Scientist: A tryptophan flanked by arginines marks the binding site on our target, a plasmid stabilization protein from Micrococcales. The target sequence is: MPRPLRTTEYTILLANRAAEQGWRDVVATQRNAVAAAWDRLTTDPLTEDLACHALRGELGVVTHSGRQWVRRQFELKRGARIWSTVDEETRTVHVLAVHTHHLNATK

The starting minibinder, our first parent sequence, is: SLLDQAFDVLVERYGNEELRDVFREMLEEVLSGDMEVLEDAFETIRSGPVPPRFVERLGLPPDDDGNTDYSLVILMVPQPDGSVRVFNVWFSN

Backbone model:
Amino acid sequence: MPRPLRTTEYTILLANRAAEQGWRDVVATQRNAVAAAWDRLTTDPLTEDLACHALRGELGVVTHSGRQWVRRQFELKRGARIWSTVDEETRTVHVLAVHTHHLNATK
Amino acid sequence: SLLDQAFDVLVERYGNEELRDVFREMLEEVLSGDMEVLEDAFETIRSGPVPPRFVERLGLPPDDDGNTDYSLVILMVPQPDGSVRVFNVWFSN
């Protein structure tokens, strides 16, 4: 169960079953990275930096619930990443995918 | 070129002119080395190890276990004409 949110924080919604499964998988394998992602997405999901930023090009636009959004990536460890959109009107981060593919470059 | 596009992403994201030479030197070394390739239906991820001196010069922080073994990761789509389109570049440990 997630911690109670402050009134200034965003709600995180896992938008589909695949995102729910991917989220569960990364919680099981890189809990600290997911905790950092949670803290970031609930408090400051829109600032651009190395860990959290919009995708470029056509991958940077996604249709969700009949509307076009900016697709953003939050970087986890070993190439895993969270793809989301931010609805500022409802203060909701919609997690559309959690990619759990692991890179072996640091093995 | 892949290098030029990856360079543009990193420079745009950092916004720091002092790091431009570091990014170019790092990219030249990483892209000329061995890279891991993962493909799905319509996109490709390439990754390669970042030499430790560039990890230091870029100030990339260690993880919770003190690990500083970073990889440069590129999300891209190769085009039929042999060019590439880069959608993201990031550092992963």
């Amino acid at each position: 169960m997630p911690r109670p949110l402050r009134t200034t924080e965003y709600t995180i919604l896992l938008a589909n079953r695949a995102a729910e499964q991917g989220w569960r998988d990364v919680v099981a394998t890189q809990r600290n990275a997911v905790a950092a992602a949670w803290d970031r997405l609930t408090t400051d999901p829109l600032t651009e930096d190395l860990a959290c930023h919009a995708l470029r090009g056509e991958l940077g636009v996604v249709t969700h619930s009949g509307r076009q959004w900016v697709r953003r990536q939050f970087e986890l460890k070993r190439g895993a990443r969270i793809w989301s959109t931010v609805d500022e009107e409802t203060r909701t981060v919609h997690v559309l995918a959690v990619h759990t593919h692991h890179l072996n470059a640091t093995k | 070129s892949l290098l030029d596009q990856a360079f543009d992403v990193l420079v745009e994201r950092y916004g720091n002119e002092e790091l431009r030479d570091v990014f170019r030197e790092m990219l030249e070394e990483v892209l000329s080395g061995d890279m891991e390739v993962l493909e799905d239906a319509f996109e490709t991820i390439r990754s390669g190890p970042v030499p430790p001196r560039f990890v230091e010069r870029l100030g990339l922080p260690p993880d919770d276990d003190g690990n500083t073994d970073y990889s440069l990761v590129i999300l891209m789509v190769p085009q039929p004409d042999g060019s590439v389109r880069v959608f993201n570049v990031w550092f992963s440990n």

Colleague: That tryptophan is the target's W83. Every structure and binding effect we discuss is predicted by computation rather than measured.

Scientist: Is the binder mutation F42E favourable or unfavourable for binding?

Colleague: Unfavourable, by prediction. The binder's F42 sits in a loop with no lasting target contact, and with glutamate there the binder has no reliable placement. The contacts don't explain the loss. The parent sequence stays, as it does whenever a mutant fails to improve on it.

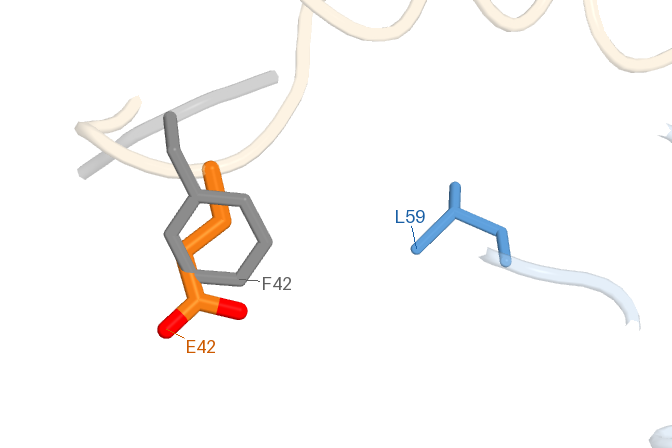
F42E overlaid on the parent's pose near target L59, with the old side chain gray, the new one orange and target residues blue. The close-ups each come from a single predicted structure, whose polar contacts are dashed; some don't hold up in repeat predictions, and the text doesn't count them.

Scientist: E36A with L75Y: gain, loss or wash?

Colleague: A predicted loss. On the parent's first strand, E36 rests against target L103 and hydrogen-bonds to the backbone of target N104. On the third, L75 meets target L59 and W83. The mutant's docking is uncertain. Alanine may give up polar contact, or tyrosine may be too bulky.

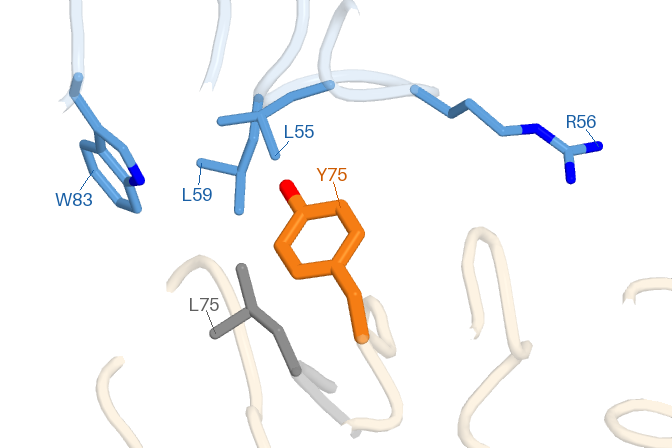
L75Y with target L55, R56, L59 and W83.

Scientist: Does M35P with E36D make a stronger binder than the parent sequence, or a weaker one?

Colleague: A weaker one is expected, with no dependable bound arrangement. The binder's loop residue M35 has no regular target partner, but proline could constrain the backbone beside E36. The shorter aspartate might also fall short of target L103 and N104.

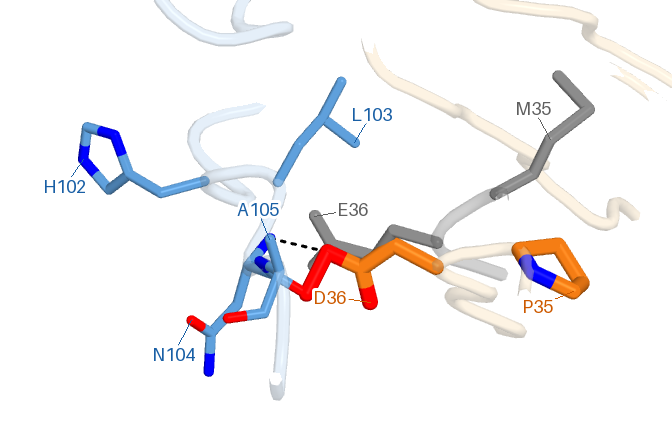
E36D and M35P with target H102, L103, N104 and A105.

Scientist: Is I45S favourable or unfavourable?

Colleague: It is computed to be unfavourable. I45, on the binder's second strand, lies against target L103, and the serine mutant cannot be placed with confidence. Losing that hydrophobic contact may be costly in this particular parent.

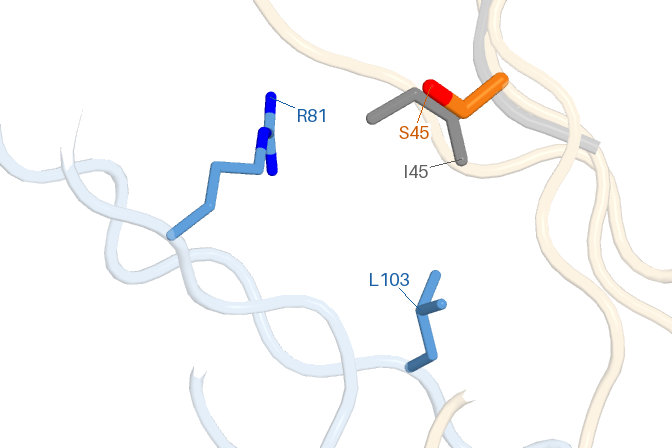
I45S overlaid on the parent's pose, with target R81 and L103.

Scientist: A quick check on F42E and I45S together: gain, loss or wash?

Colleague: A predicted gain, although each loses alone, and this becomes the parent sequence. Binder E42 forms a salt bridge with target R71, while S45 leaves target L103 and just grazes R81. Binder R13 gains a bridge to target E75, and binder E43 meets W83, while binder L38 also leaves L103. The pair may support a shifted, more polar interface that neither mutation sustains alone.

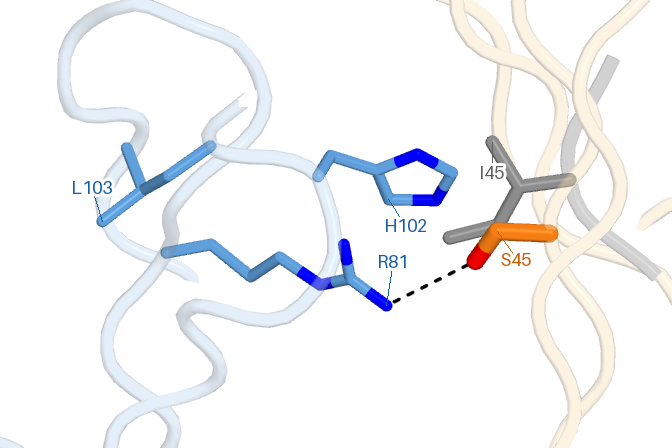
I45S with target R81, H102 and L103.

Scientist: Is the G66D and F87E mutant stronger or weaker?

Colleague: Far weaker in the prediction, with no trustworthy placement. The binder's G66 is a loop residue without steady contacts, whereas F87, on the fourth strand, covers target R56, G57, E58 and L59. Replacing that ring with an acid near E58 is a plausible cause, though losing glycine's flexibility could also matter.

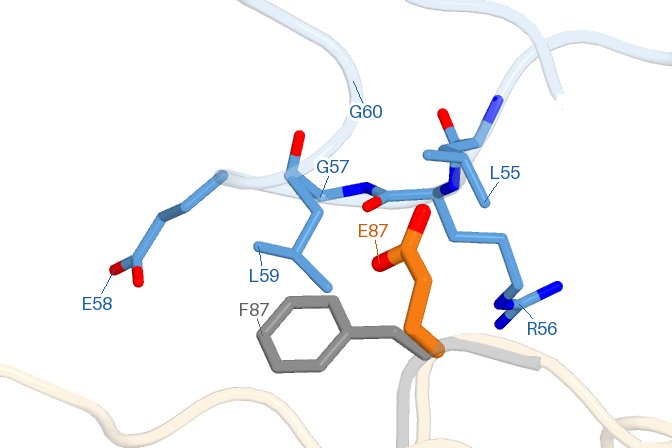
F87E overlaid on the parent's pose, with target L55 through G60.

Scientist: Would you call V73I favourable or unfavourable?

Colleague: Neither; it looks neutral in the prediction, so the parent keeps V73. This third-strand valine only brushes target G79. Isoleucine's extra carbon makes fuller contact there, apparently to little effect.

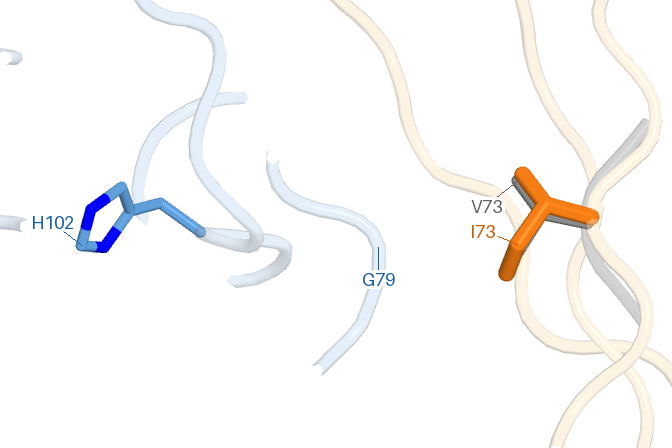
V73I with target G79 and H102.

Scientist: And W90F: gain, loss or wash?

Colleague: A large predicted loss. W90, on the binder's fourth strand, lies across target Q73, E75 and R81, and the mutant has no convincing docking. Phenylalanine is still aromatic, so the broader indole ring seems necessary to cover those long side chains.

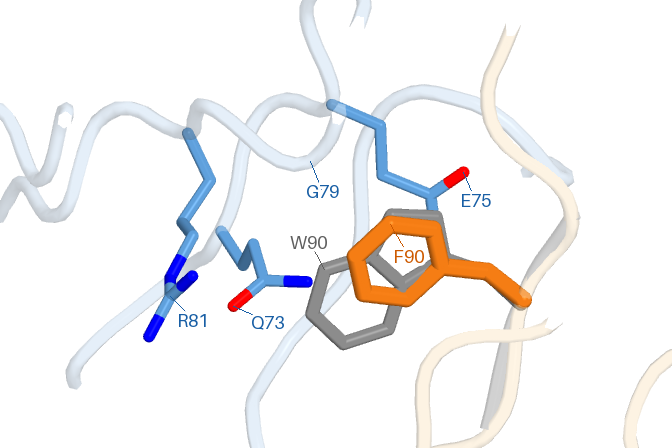
W90F overlaid on the parent's pose, with target Q73, E75, G79 and R81.

Scientist: Which better describes E42I with E43K, stronger or weaker?

Colleague: Much weaker, as modelled, and its position on the target is unresolved. In the parent's loop, E42 pairs with target R71, while E43 pairs with target R81 and leans on W83. Removing both acids and adding a positive charge probably suits this arginine-rich patch poorly.

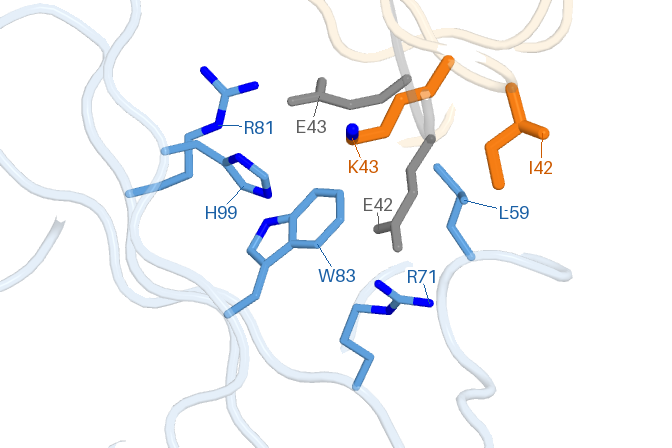
E43K and E42I with target R71, R81, W83 and H99.

Scientist: Is L38V with D40F favourable or unfavourable?

Colleague: Favourable in the prediction, and both carry forward. On the binder's first strand, L38 touches target H101 and H102, whereas valine keeps only H101. In the following loop, D40 scarcely reaches target H99, but phenylalanine settles against it. Binder E36 gains hydrogen bonds to H101 and the H102 backbone, while binder L75 loses its packing. A better fit along the histidines may explain this, but neither mutation can take sole credit.

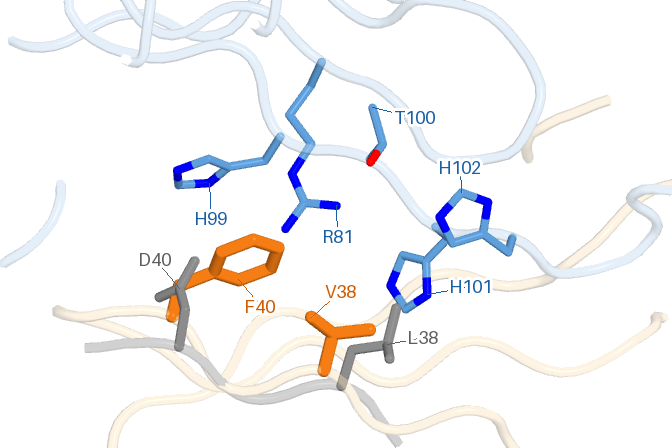
L38V and D40F with target H99, T100, H101 and H102.

Scientist: V77H with W90N: gain, loss or wash?

Colleague: A large computed loss, leaving no credible bound position. The binder's third-strand V77 touches target L59, a hydrophobic partner that histidine may suit less well. Asparagine removes the binder's ring from target Q73, E75 and R81. Given W90F, that could be enough, though this pair doesn't separate the effects.

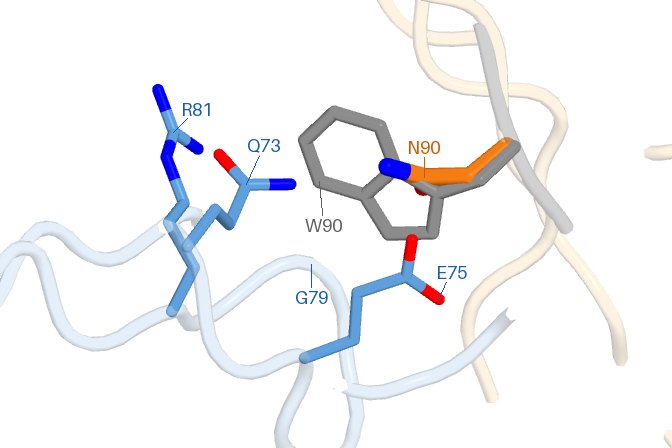
W90N overlaid on the parent's pose, with target Q73, E75, G79 and R81.

Scientist: Does L75D give a stronger or a weaker binder?

Colleague: A stronger one is predicted, and it becomes the parent sequence. By now the binder's L75 only skims target L55, Q73, R81 and W83, whereas aspartate makes a salt bridge with R81. Binder F40 also reaches R81 and W83, although binder E42 and E43 lose their respective bridges to R71 and R81. An underused leucine seems worth trading for a well-placed charge.

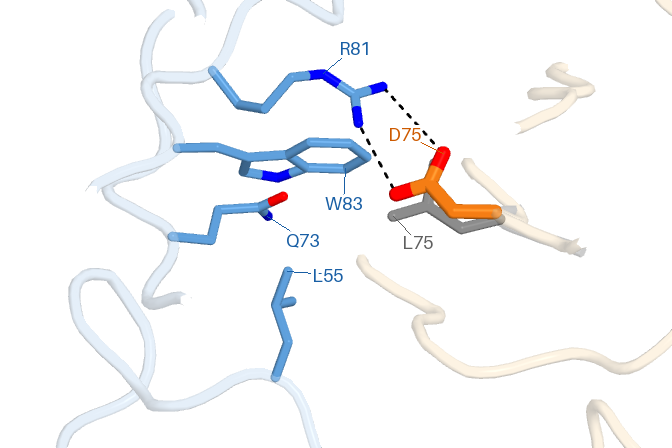
L75D with target L55, Q73, R81 and W83.

Scientist: Is R13Q favourable or unfavourable for binding?

Colleague: Unfavourable, as computed. From the binder's first helix, R13 hydrogen-bonds to target H53 and the L50 backbone and forms a salt bridge with target E75. Glutamine retains only a faint touch on H53, presumably because it lacks both the reach and the charge.

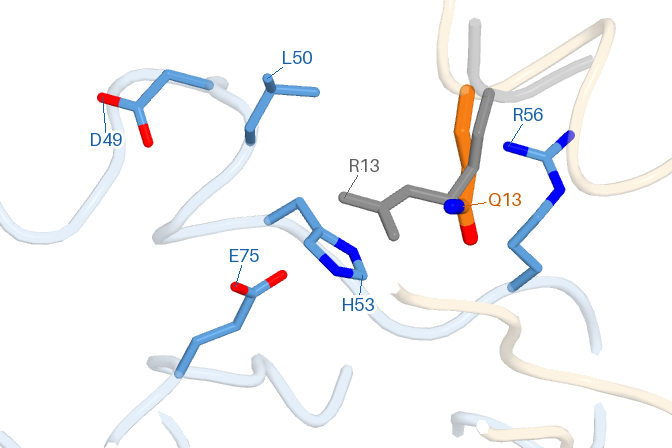
R13Q with target L50, H53 and E75.

Scientist: Is E43R a gain, a loss or a wash?

Colleague: A large loss is expected. In the current parent, loop residue E43 bridges to target R71 and rests on W83. Arginine keeps the W83 contact but brings positive charge close to target R81, and binder F40 loses its hold on both. Repulsion is the likely problem, even though binder E42 regains R71.

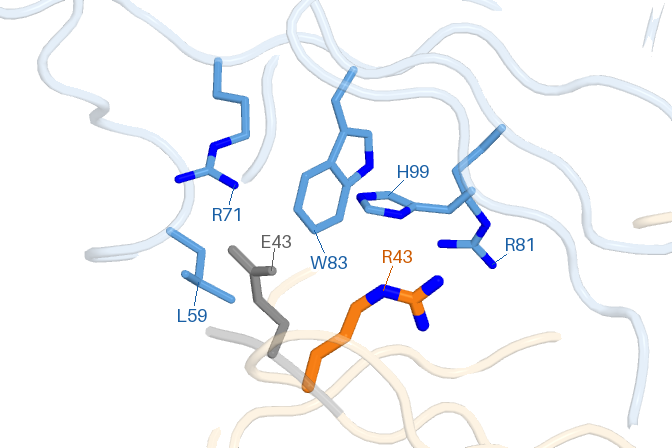
E43R with target R71, R81, W83 and H99.

Scientist: Is F40Y with S45E stronger or weaker than the parent sequence?

Colleague: Far weaker, by prediction. Binder F40 contacts target R81, W83 and H99, but tyrosine keeps only H99. Binder S45 hydrogen-bonds to target R81 and H101; glutamate keeps the H101 bond and forms a salt bridge with R81. Meanwhile binder S47 loses H101. The larger side chains may disturb the fit by more than a new bridge repays, and either could be responsible.

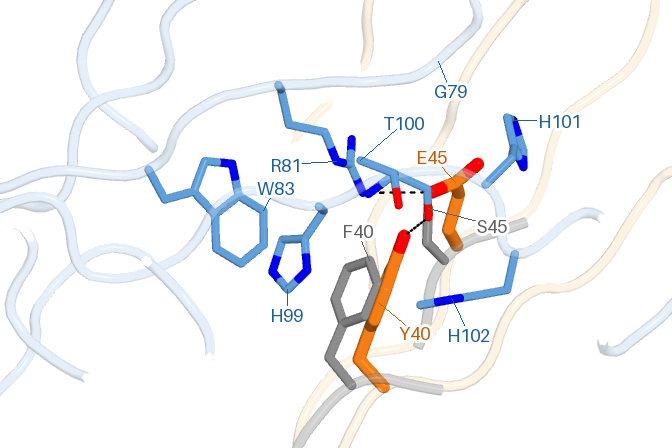
F40Y and S45E with target R81, W83, H99 and H101.

Scientist: Is E12D with N88V favourable or unfavourable?

Colleague: Strongly unfavourable as modelled, with no well-defined complex. The binder's helical E12 forms a salt bridge with target R56, while its fourth-strand N88 touches target L55 and hydrogen-bonds to Q73. Aspartate has less reach and valine's side chain cannot hydrogen-bond, so both may contribute.

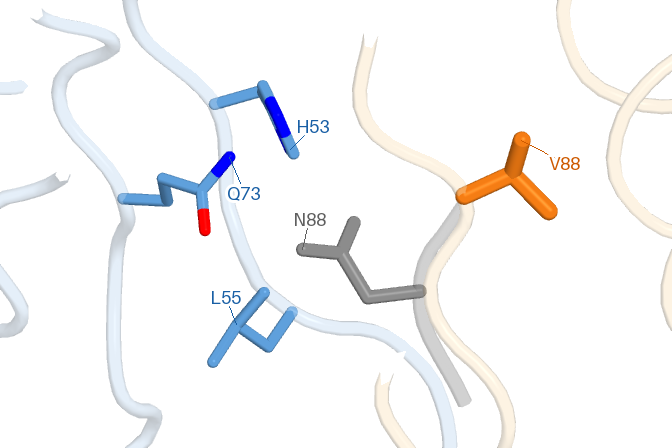
N88V overlaid on the parent's pose, with target H53, L55 and Q73.

Scientist: E43M with R46H: gain, loss or wash?

Colleague: A predicted gain, and both are kept. Binder M43 gives up glutamate's bridge to target R71 but spreads over R81, W83 and H99, while binder E42 takes over R71. Position 46, on the binder's second strand, hardly touches target H101 with either side chain. The contacts suggest that flexible, nonpolar methionine suits the surface around W83, although its effect isn't isolated.

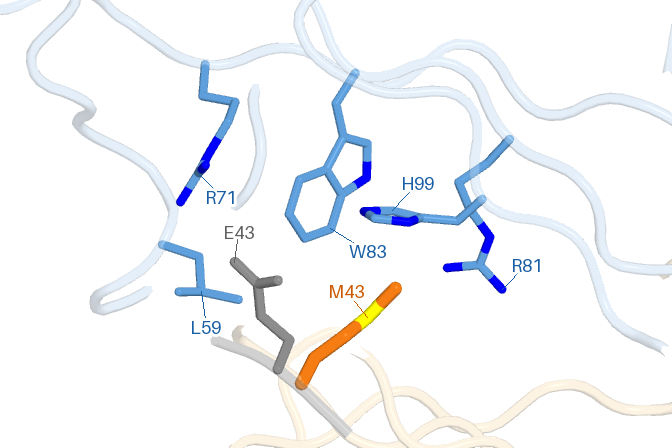
E43M with target R71, R81, W83 and H99.

Scientist: Which design ranks best overall?

Colleague: That mutant, which carries L38V, D40F, F42E, E43M, I45S, R46H and L75D. It is predicted to bind far better than the start, with a confidently modelled interface. Its sequence is: SLLDQAFDVLVERYGNEELRDVFREMLEEVLSGDMEVVEFAEMTSHSGPVPPRFVERLGLPPDDDGNTDYSLVIDMVPQPDGSVRVFNVWFSN

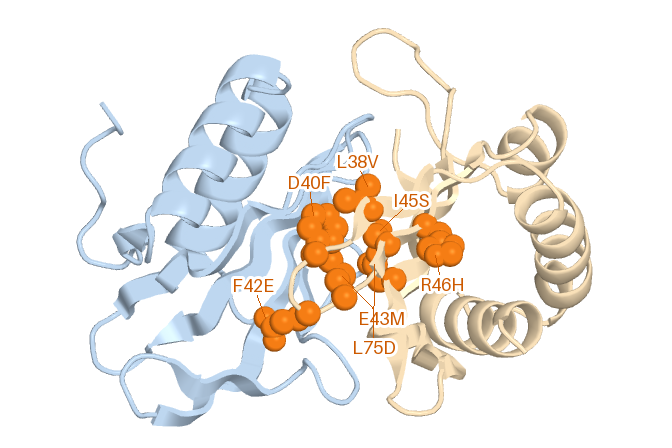
The whole final complex, with the target pale blue, the binder pale orange and side chains that differ from the start as orange spheres.

Scientist: So what does this target want from a binder?

Colleague: The predictions favour tryptophan at binder position 90, lying over target E75 and R81, and arginine at 13, reaching E75 and the target's L50 backbone. They favour acids facing the target's arginines: binder D75 at R81, and binder E42 at R71, the latter introduced together with a small serine at 45.

On the less direct evidence of paired mutations, they favour nonpolar V38, F40 and M43 on the binder, along target H101, H99 and W83. Similar evidence supports keeping the binder's acidic E12 and E36, polar N88, and hydrophobic V77 and F87, those last two against target L59.

They disfavour shrinking binder W90, replacing R13 with glutamine, combining tyrosine at 40 with glutamate at 45, and putting positive charge at 43, beside the target's arginines.